Interface mutations in a nanobody designed against the toxin RelE

The target was the addiction module toxin RelE from bacteria of the candidate phyla, or possibly one domain of it. The site lay near its N-terminus, across a strand and the adjoining helices.

Target sequence: MKFIYTKGFQKSFEKLSPKQQSQVENTLKKFALDPLNIMLKNHALHGKLTGFRAIKAANDLRIVFREEQGYIFVVLINVGTHNQIY

Starting nanobody sequence: EVQLLESGGGLVQAGDSLRLSCAASGRTSRIKTMGWFRQAPGKEREFVAAIFLSDGITYYADSVKGRFTISRDNAKNTVYLQMNSLKPEDTAIYYCAASSLRVSDSYDEETGYAYWGQGTQVTVSS

Predicted complex (target, then binder):
């Protein structure tokens, strides 16, 4: 699995606290090992976010992405709390 | 926004040394990884070296190990690439890159970096 760190994702990541940043990086490690790990709550998004998916990094912290070629490439779109994302 | 400015490129002879600098400006306090990539004429851009700014851990492409050294000056928001024993195959445009993530498993992929400089030319004549 290869991550593509979009500029938008990196800008949103920069706004997170140090604790939240660690939670996101740890979540991405778990995601790279098994993108379908049930603890990640990997699910499709709907509405204006149709075509994207999300995984859970912490209770109120989500990573928005698009997968390509069966998770060979993962484009990281955004990260933030429920209110920041939805 | 983060801006990266490379300097120190030039024309040298095989066996010479050269030191590249990359100065970061803007919102630099969030940058965790900086690296160097290079693109030779007619080739894809390739990884050269990376450094994690928090602990100074470094990584190198096999083709440059033992010859190149990446280092940092966090007070100046600058990284350096000391290039020793230069060879004609080191001829390329050298790009500085930065990421706000540690990217421990993607430090050698250009897709791990969102911020890029415009590049500095290094030419090594035989």
């Amino acid at each position: 699995m290869k991550f593509i760190y979009t500029k938008g994702f990196q800008k949103s990541f920069e706004k997170l606290s140090p604790k939240q940043q660690s939670q996101v990086e740890n979540t991405l490690k778990k995601f790279a090992l098994d993108p379908l790990n049930i603890m990640l709550k990997n699910h499709a998004l709907h509405g204006k976010l149709t075509g994207f998916r999300a995984i859970k990094a912490a209770n109120d912290l989500r990573i928005v992405f698009r997968e390509e070629q069966g998770y060979i490439f993962v484009v990281l779109i955004n990260v933030g709390t429920h209110n920041q994302i939805y | 926004e983060v801006q990266l400015l490379e300097s120190g490129g030039g024309l040298v002879q095989a066996g010479d040394s050269l030191r590249l600098s990359c100065a970061a400006s803007g919102r630099t306090s969030r940058i965790k990884t900086m690296g160097w990539f290079r693109q030779a004429p007619g080739k894809e851009r390739e990884f050269v070296a990376a450094i994690f700014l928090s602990d100074g851990i470094t990584y190198y492409a096999d083709s440059v190990k033992g010859r190149f050294t990446i280092s940092r000056d966090n007070a100046k928001n600058t990284v350096y690439l000391q290039m020793n024993s230069l060879k004609p195959e080191d001829t390329a445009i050298y790009y500085c890159a930065a990421s706000s993530l540690r990217v421990s498993d993607s430090y050698d992929e250009e897709t791990g970096y969102a911020y890029w400089g415009q590049g500095t030319q290094v030419t090594v004549s035989s």

All structures and binding effects described here were computed, and none was measured. Residues were numbered sequentially along each chain, not by an antibody scheme.

In the starting model, Leu101 in the binder's CDR3 loop rested against target Tyr5, Phe9, Gln10 and Phe13. Around this largely aromatic patch, binder Lys32 and Glu109 formed salt bridges with target Glu25 and Lys2, respectively, and binder Arg30, Ser100 and Tyr115 converged on target Glu14. Each trial mutated the best binder so far, termed the parent sequence, and was compared with it.

Trial 1. The variant with serine 100 to asparagine, aspartate 105 to asparagine, tyrosine 113 to glutamine and tyrosine 115 to phenylalanine was predicted to be a worse binder than the parent sequence. Among these CDR3 residues, Ser100 had hydrogen-bonded to target Gln10, and Tyr115 to target Glu14. The variant could not be placed reliably, so loss of these bonds was only a possible cause.

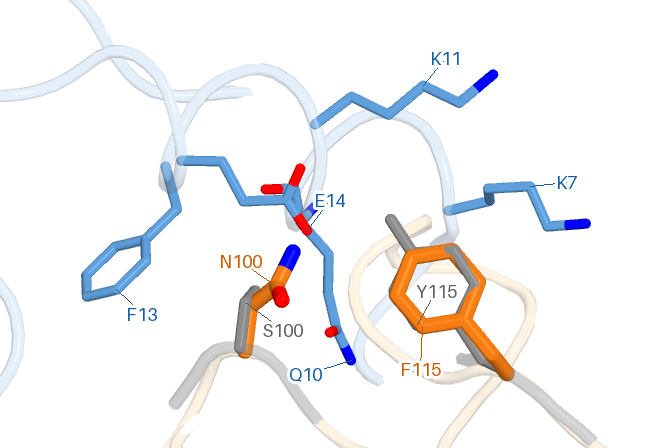
Binder mutations Ser100Asn and Tyr115Phe, overlaid on the parent pose, with old side chains in gray, new ones in orange and target residues, including Gln10 and Glu14, in blue. Throughout, dashed lines are the polar contacts of just the one model drawn; a bond that most other predictions lack is treated as absent in the text.

Trial 2. With arginine 30 to asparagine, serine 100 to arginine, threonine 111 to isoleucine and tyrosine 115 to lysine, the modelled grip on the target loosened. Binder Arg30, Ser100 and Tyr115 had all touched target Glu14, while Thr111 had lain against target Ile4 and paired with the backbone of Tyr5. No dependable complex emerged to show which change mattered.

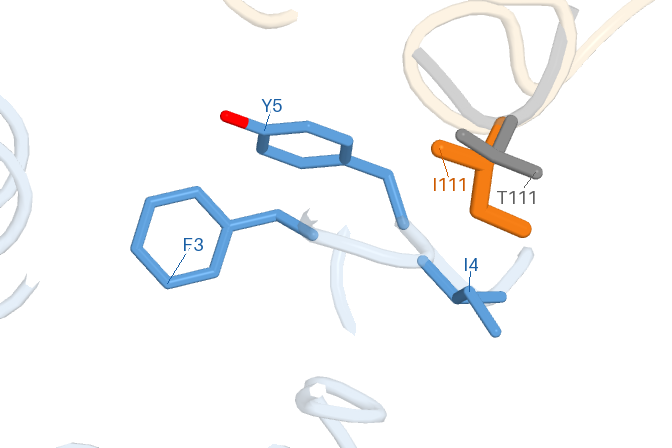
Binder mutation Thr111Ile, overlaid on the parent pose beside target Phe3, Ile4 and Tyr5.

Trial 3. On mutation of serine 106 to aspartate, predicted binding went down. This CDR3 serine had only grazed target Tyr5, and the variant's position was uncertain, so the contacts did not explain the result.

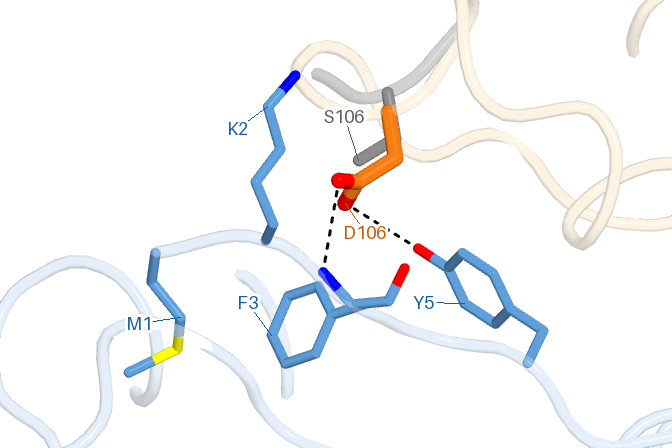
Binder mutation Ser106Asp with target Lys2, Phe3 and Tyr5.

Trial 4. Under lysine 32 to leucine and alanine 114 to threonine, computed binding was severely impaired. Binder Ala114 had sat against target Gln10, and Lys32 in CDR1 had paired with target Glu25. No reliable pose was found. Leucine cannot form that salt bridge, although the branched threonine may also have contributed.

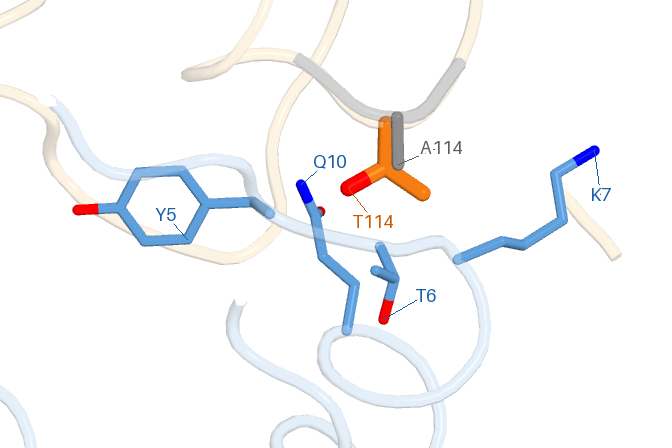
Binder mutation Ala114Thr, overlaid on the parent pose near target Lys7 and Gln10.

Trial 5. The leucine 101 to tyrosine variant looked, in the prediction, like a far worse binder than the parent sequence. The leucine had nestled among target Tyr5, Phe9, Gln10 and Phe13. The variant had no well-defined binding mode, suggesting that this hydrophobic patch could not accommodate a larger, rigid ring with a polar tip.

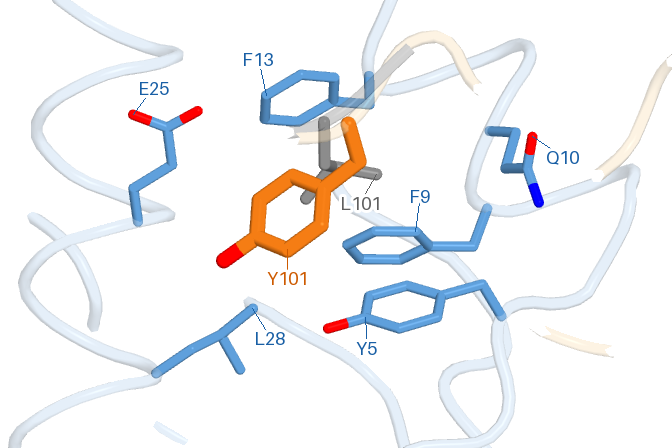
Binder mutation Leu101Tyr with target Tyr5, Phe9, Gln10 and Phe13.

Trial 6. With tyrosine 115 to proline, the predicted grip loosened greatly, and no trustworthy pose remained. Proline lacks the hydroxyl suited to hydrogen bonding with target Glu14, and its ring may also have distorted the backbone at the end of CDR3.

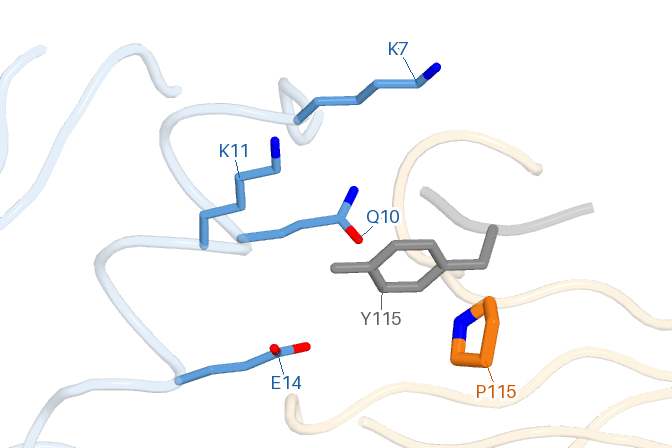
Binder mutation Tyr115Pro with target Gln10, Lys11 and Glu14.

Trial 7. On mutation of phenylalanine 52 to histidine and serine 106 to aspartate, predicted binding went up sharply. Unlike the serine, Asp106 lay against target Phe3 and Tyr5 and hydrogen-bonded to Tyr5, whose hydroxyl is a natural partner for a carboxylate. Binder Glu109 and Thr111 also closed on Tyr5, while Leu101 lost contact with target Phe9 and Gln10, and Thr111 with target Ile4. Because Asp106 alone had been unfavorable, His52 in CDR2 evidently mattered, though it made no persistent target contact that would explain why. Both mutations entered the parent sequence.

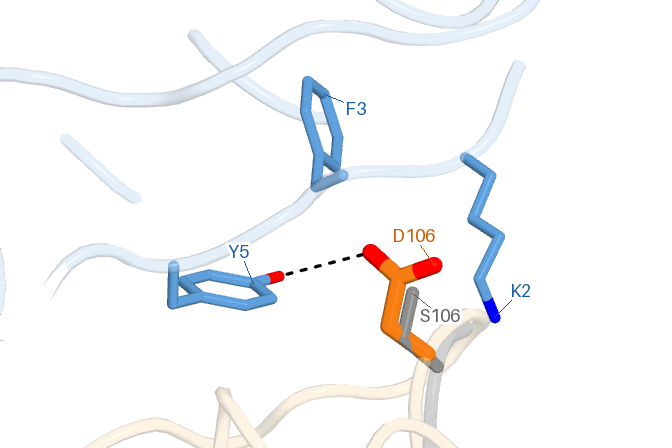
Binder mutation Ser106Asp beside target Lys2, Phe3 and Tyr5.

Trial 8. Under glycine 112 to alanine, computed binding was improved. The glycine had only brushed target Tyr5 and Gln10, whereas alanine settled against Tyr5. The added methyl group probably supplied nonpolar contact with the ring and may have stiffened CDR3. The mutation was carried forward.

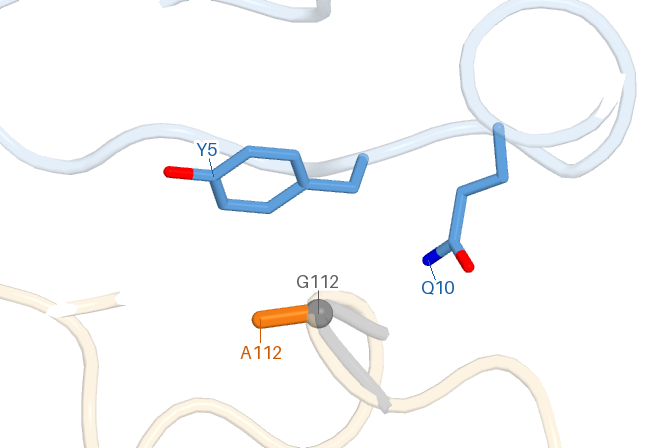
Binder mutation Gly112Ala with target Tyr5 and Gln10.

Trial 9. The variant with arginine 30 to serine, serine 100 to alanine, aspartate 105 to glycine and aspartate 106 to serine was predicted to be a far worse binder. Target Glu14 lost a salt bridge from binder Arg30 and a hydrogen bond from Ser100, and target Tyr5 lost its bond from Asp106. Ala100 touched target Phe13 and Glu14, but this apparently could not replace the polar contacts. Binder position 105 remained out of steady contact.

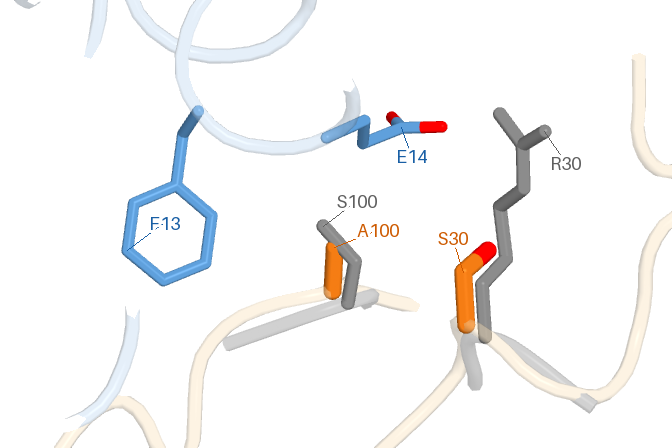
Binder mutations Ser100Ala and Arg30Ser with target Phe13 and Glu14.

Trial 10. With serine 29 to phenylalanine, isoleucine 57 to serine, aspartate 106 to serine and alanine 112 to serine, the modelled grip loosened. Binder positions 29 and 57 made no lasting contact before or after. Ser106 still touched target Tyr5 but hydrogen-bonded to the target Phe3 backbone instead, Ser112 scarcely reached Tyr5, and binder Thr111 lost its hold there. A weaker clasp around Tyr5 may have outweighed new contacts made by binder Leu101, Arg102 and Val103.

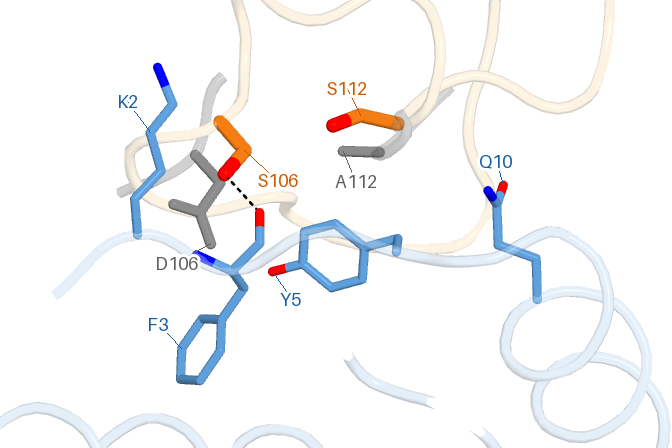
Binder mutations Asp106Ser and Ala112Ser with target Phe3, Tyr5 and Gln10.

Trial 11. On mutation of aspartate 105 to asparagine and alanine 114 to leucine, predicted binding went down steeply. Binder Asp105 had made no stable contact, and Ala114 had rested on target Gln10. The bulkier leucine may have fitted poorly in this version of the loop, but no reliable structure was available to show it.

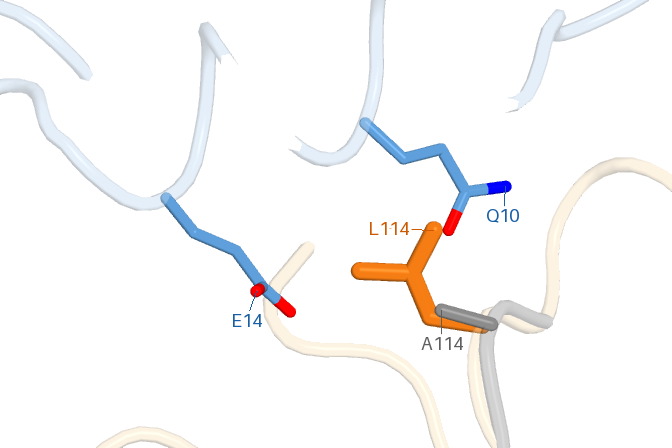
Binder mutation Ala114Leu, overlaid on the parent pose near target Gln10 and Glu14.

Trial 12. Under lysine 32 to valine and valine 103 to threonine, computed binding was greatly impaired. The short, uncharged Val32 lost both the salt bridge to target Glu25 and a hydrogen bond to target Gln21. Binder Thr103 gained a bond to Glu25 through its own backbone, while Thr111 lost one to the target Tyr5 backbone. Together with trial 4, this suggested a need for the lysine, although it was never replaced alone.

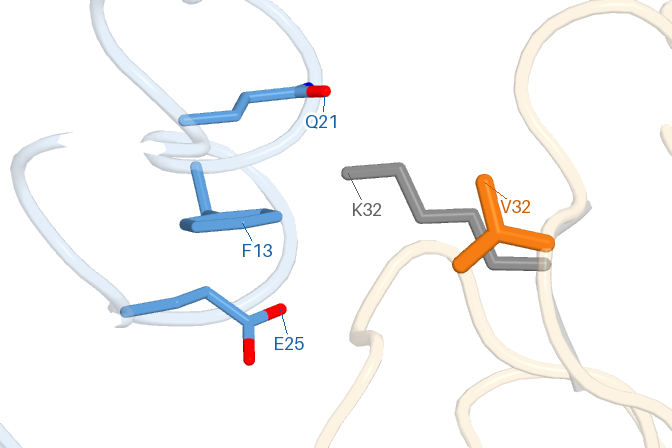
Binder mutation Lys32Val with target Phe13, Gln21 and Glu25.

Trial 13. The variant with aspartate 105 to asparagine, aspartate 106 to glutamate, threonine 111 to asparagine and alanine 114 to leucine was predicted to be a better binder than the parent sequence. The longer Glu106 kept the hydrogen bond to target Tyr5 and also reached target Phe3, touching it and bonding to its backbone. Asn111 retained hydrogen bonds to target Tyr5 and Gln10 but leaned on Ile4 instead of Tyr5. Leu114 spanned target Lys7 and Gln10, its backbone bonding to the latter, while Asn105 made no steady contact. Since Asn105 and Leu114 had fared badly in trial 11, Glu106, Asn111 or both appeared to make the difference, perhaps by anchoring the loop along the strand. All four entered the parent sequence.

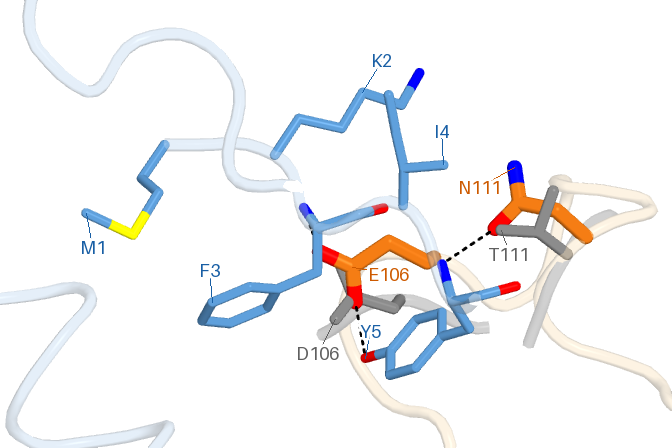
Binder mutations Thr111Asn and Asp106Glu with target Phe3, Ile4 and Tyr5.

Trial 14. With tyrosine 115 to phenylalanine, the predicted grip loosened greatly. The ring still lay against target Glu14, but its hydrogen bond was gone, and binder Ser100 and Arg30 also lost contacts with that glutamate. Arg30 bonded to the target Leu16 backbone instead. As only a hydroxyl had been removed, that group seemed to hold together the network around Glu14.

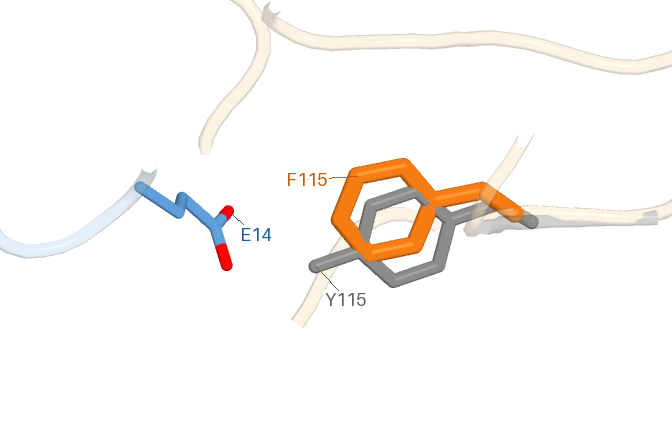
Binder mutation Tyr115Phe with target Glu14.

Trial 15. On mutation of serine 100 to threonine and leucine 101 to methionine, predicted binding went down sharply. Thr100 lost the serine's hydrogen bond to target Glu14 and its contact with Phe13. Met101 kept the target's aromatic residues as neighbors but no longer touched Gln10, which also lost its bond from binder Leu114. Both changes were conservative, suggesting that exact shape mattered at one or both positions.

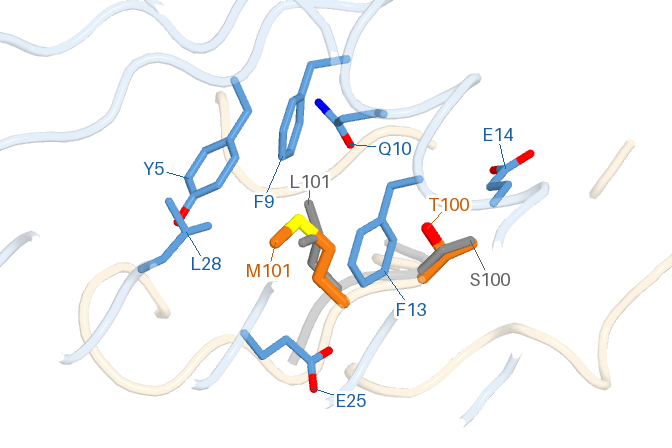
Binder mutations Leu101Met and Ser100Thr with target Tyr5, Phe9, Gln10, Phe13 and Glu14.

Trial 16. Under serine 100 to asparagine, glutamate 106 to leucine, tyrosine 113 to valine and leucine 114 to aspartate, computed binding was severely impaired. The variant could not be positioned with confidence. Leu106 lacked the carboxylate for bonding to target Phe3 and Tyr5, and Asp114 lacked the nonpolar bulk that had covered target Lys7 and Gln10, but no single cause could be assigned.

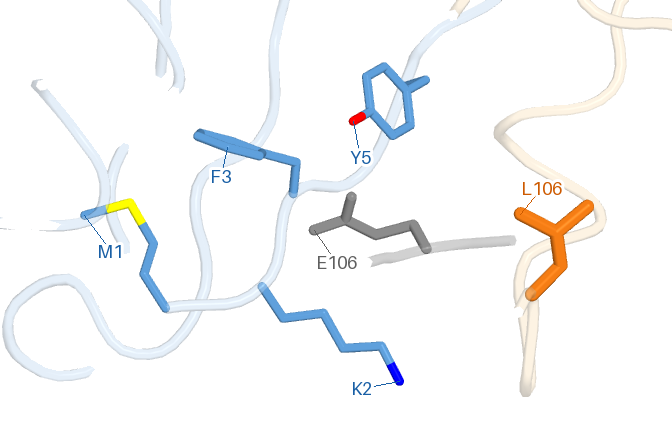
Binder mutation Glu106Leu, overlaid on the parent pose beside target Lys2, Phe3 and Tyr5.

Trial 17. The variant with lysine 32 to glutamate, arginine 102 to lysine, glutamate 106 to lysine and alanine 112 to serine looked, by computation, like a far worse binder. No credible pose was obtained. In the parent's arrangement, binder Glu32 would have faced the like charge of target Glu25, and Lys106 could not have accepted hydrogen bonds from target Phe3 and Tyr5, so either charge reversal was a plausible cause.

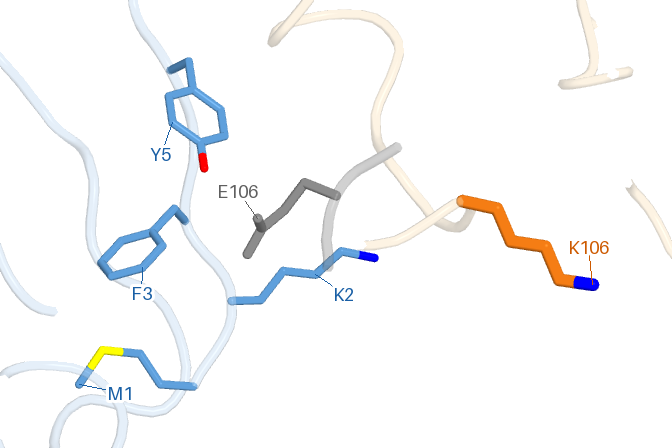
Binder mutation Glu106Lys, overlaid on the parent pose beside target Lys2, Phe3 and Tyr5.

Trial 18. With leucine 101 to lysine and glutamate 109 to valine, the modelled grip loosened greatly, and the binding mode was unresolved. Lys101 would have brought a charge into the target's aromatic patch, and Val109 could not have kept the salt bridge to target Lys2. Either might have accounted for the loss.

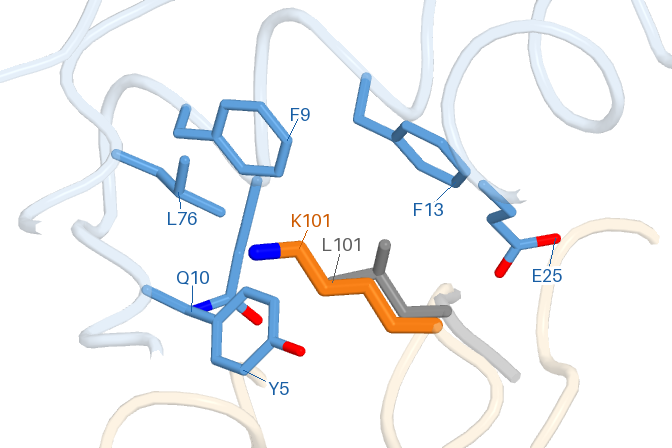
Binder mutation Leu101Lys, overlaid on the parent pose among target Tyr5, Phe9, Gln10 and Phe13.

The best design was that of trial 13, which had a confidently modelled interface and was predicted to bind far better than the starting nanobody. It differed from the start by His52, Asn105, Glu106, Asn111, Ala112 and Leu114.

Final sequence: EVQLLESGGGLVQAGDSLRLSCAASGRTSRIKTMGWFRQAPGKEREFVAAIHLSDGITYYADSVKGRFTISRDNAKNTVYLQMNSLKPEDTAIYYCAASSLRVSNEYDEENAYLYWGQGTQVTVSS

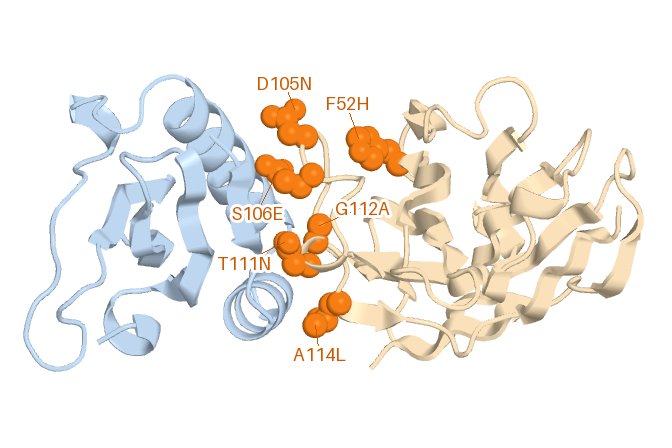
The final complex, with the target in pale blue, the binder in pale orange and side chains that differ from the start as orange spheres.

Overall, the predictions favored a binder with leucine at position 101, set against target Tyr5, Phe9 and Phe13 and surrounded by matched polar groups. These were the hydroxyls of Ser100 and Tyr115 for target Glu14, a positive Lys32 for target Gln21 and Glu25, and a negative Glu109 for target Lys2. Along the target strand from Phe3 to Tyr5, they favored a small nonpolar alanine at 112, a hydrogen-bonding residue at 111 and a carboxylate at 106. Some preferences depended on context: an acid at 106 helped only alongside His52, and Leu114 was favorable only in a design that also gained Glu106 and Asn111. The predictions argued against a bulky aromatic at 101 and loss of the hydroxyl at 115. On the weaker evidence of combined mutations, they also disfavored replacing Ser100, placing a charge at 101, and removing or reversing the charges at 32, 106 and 109.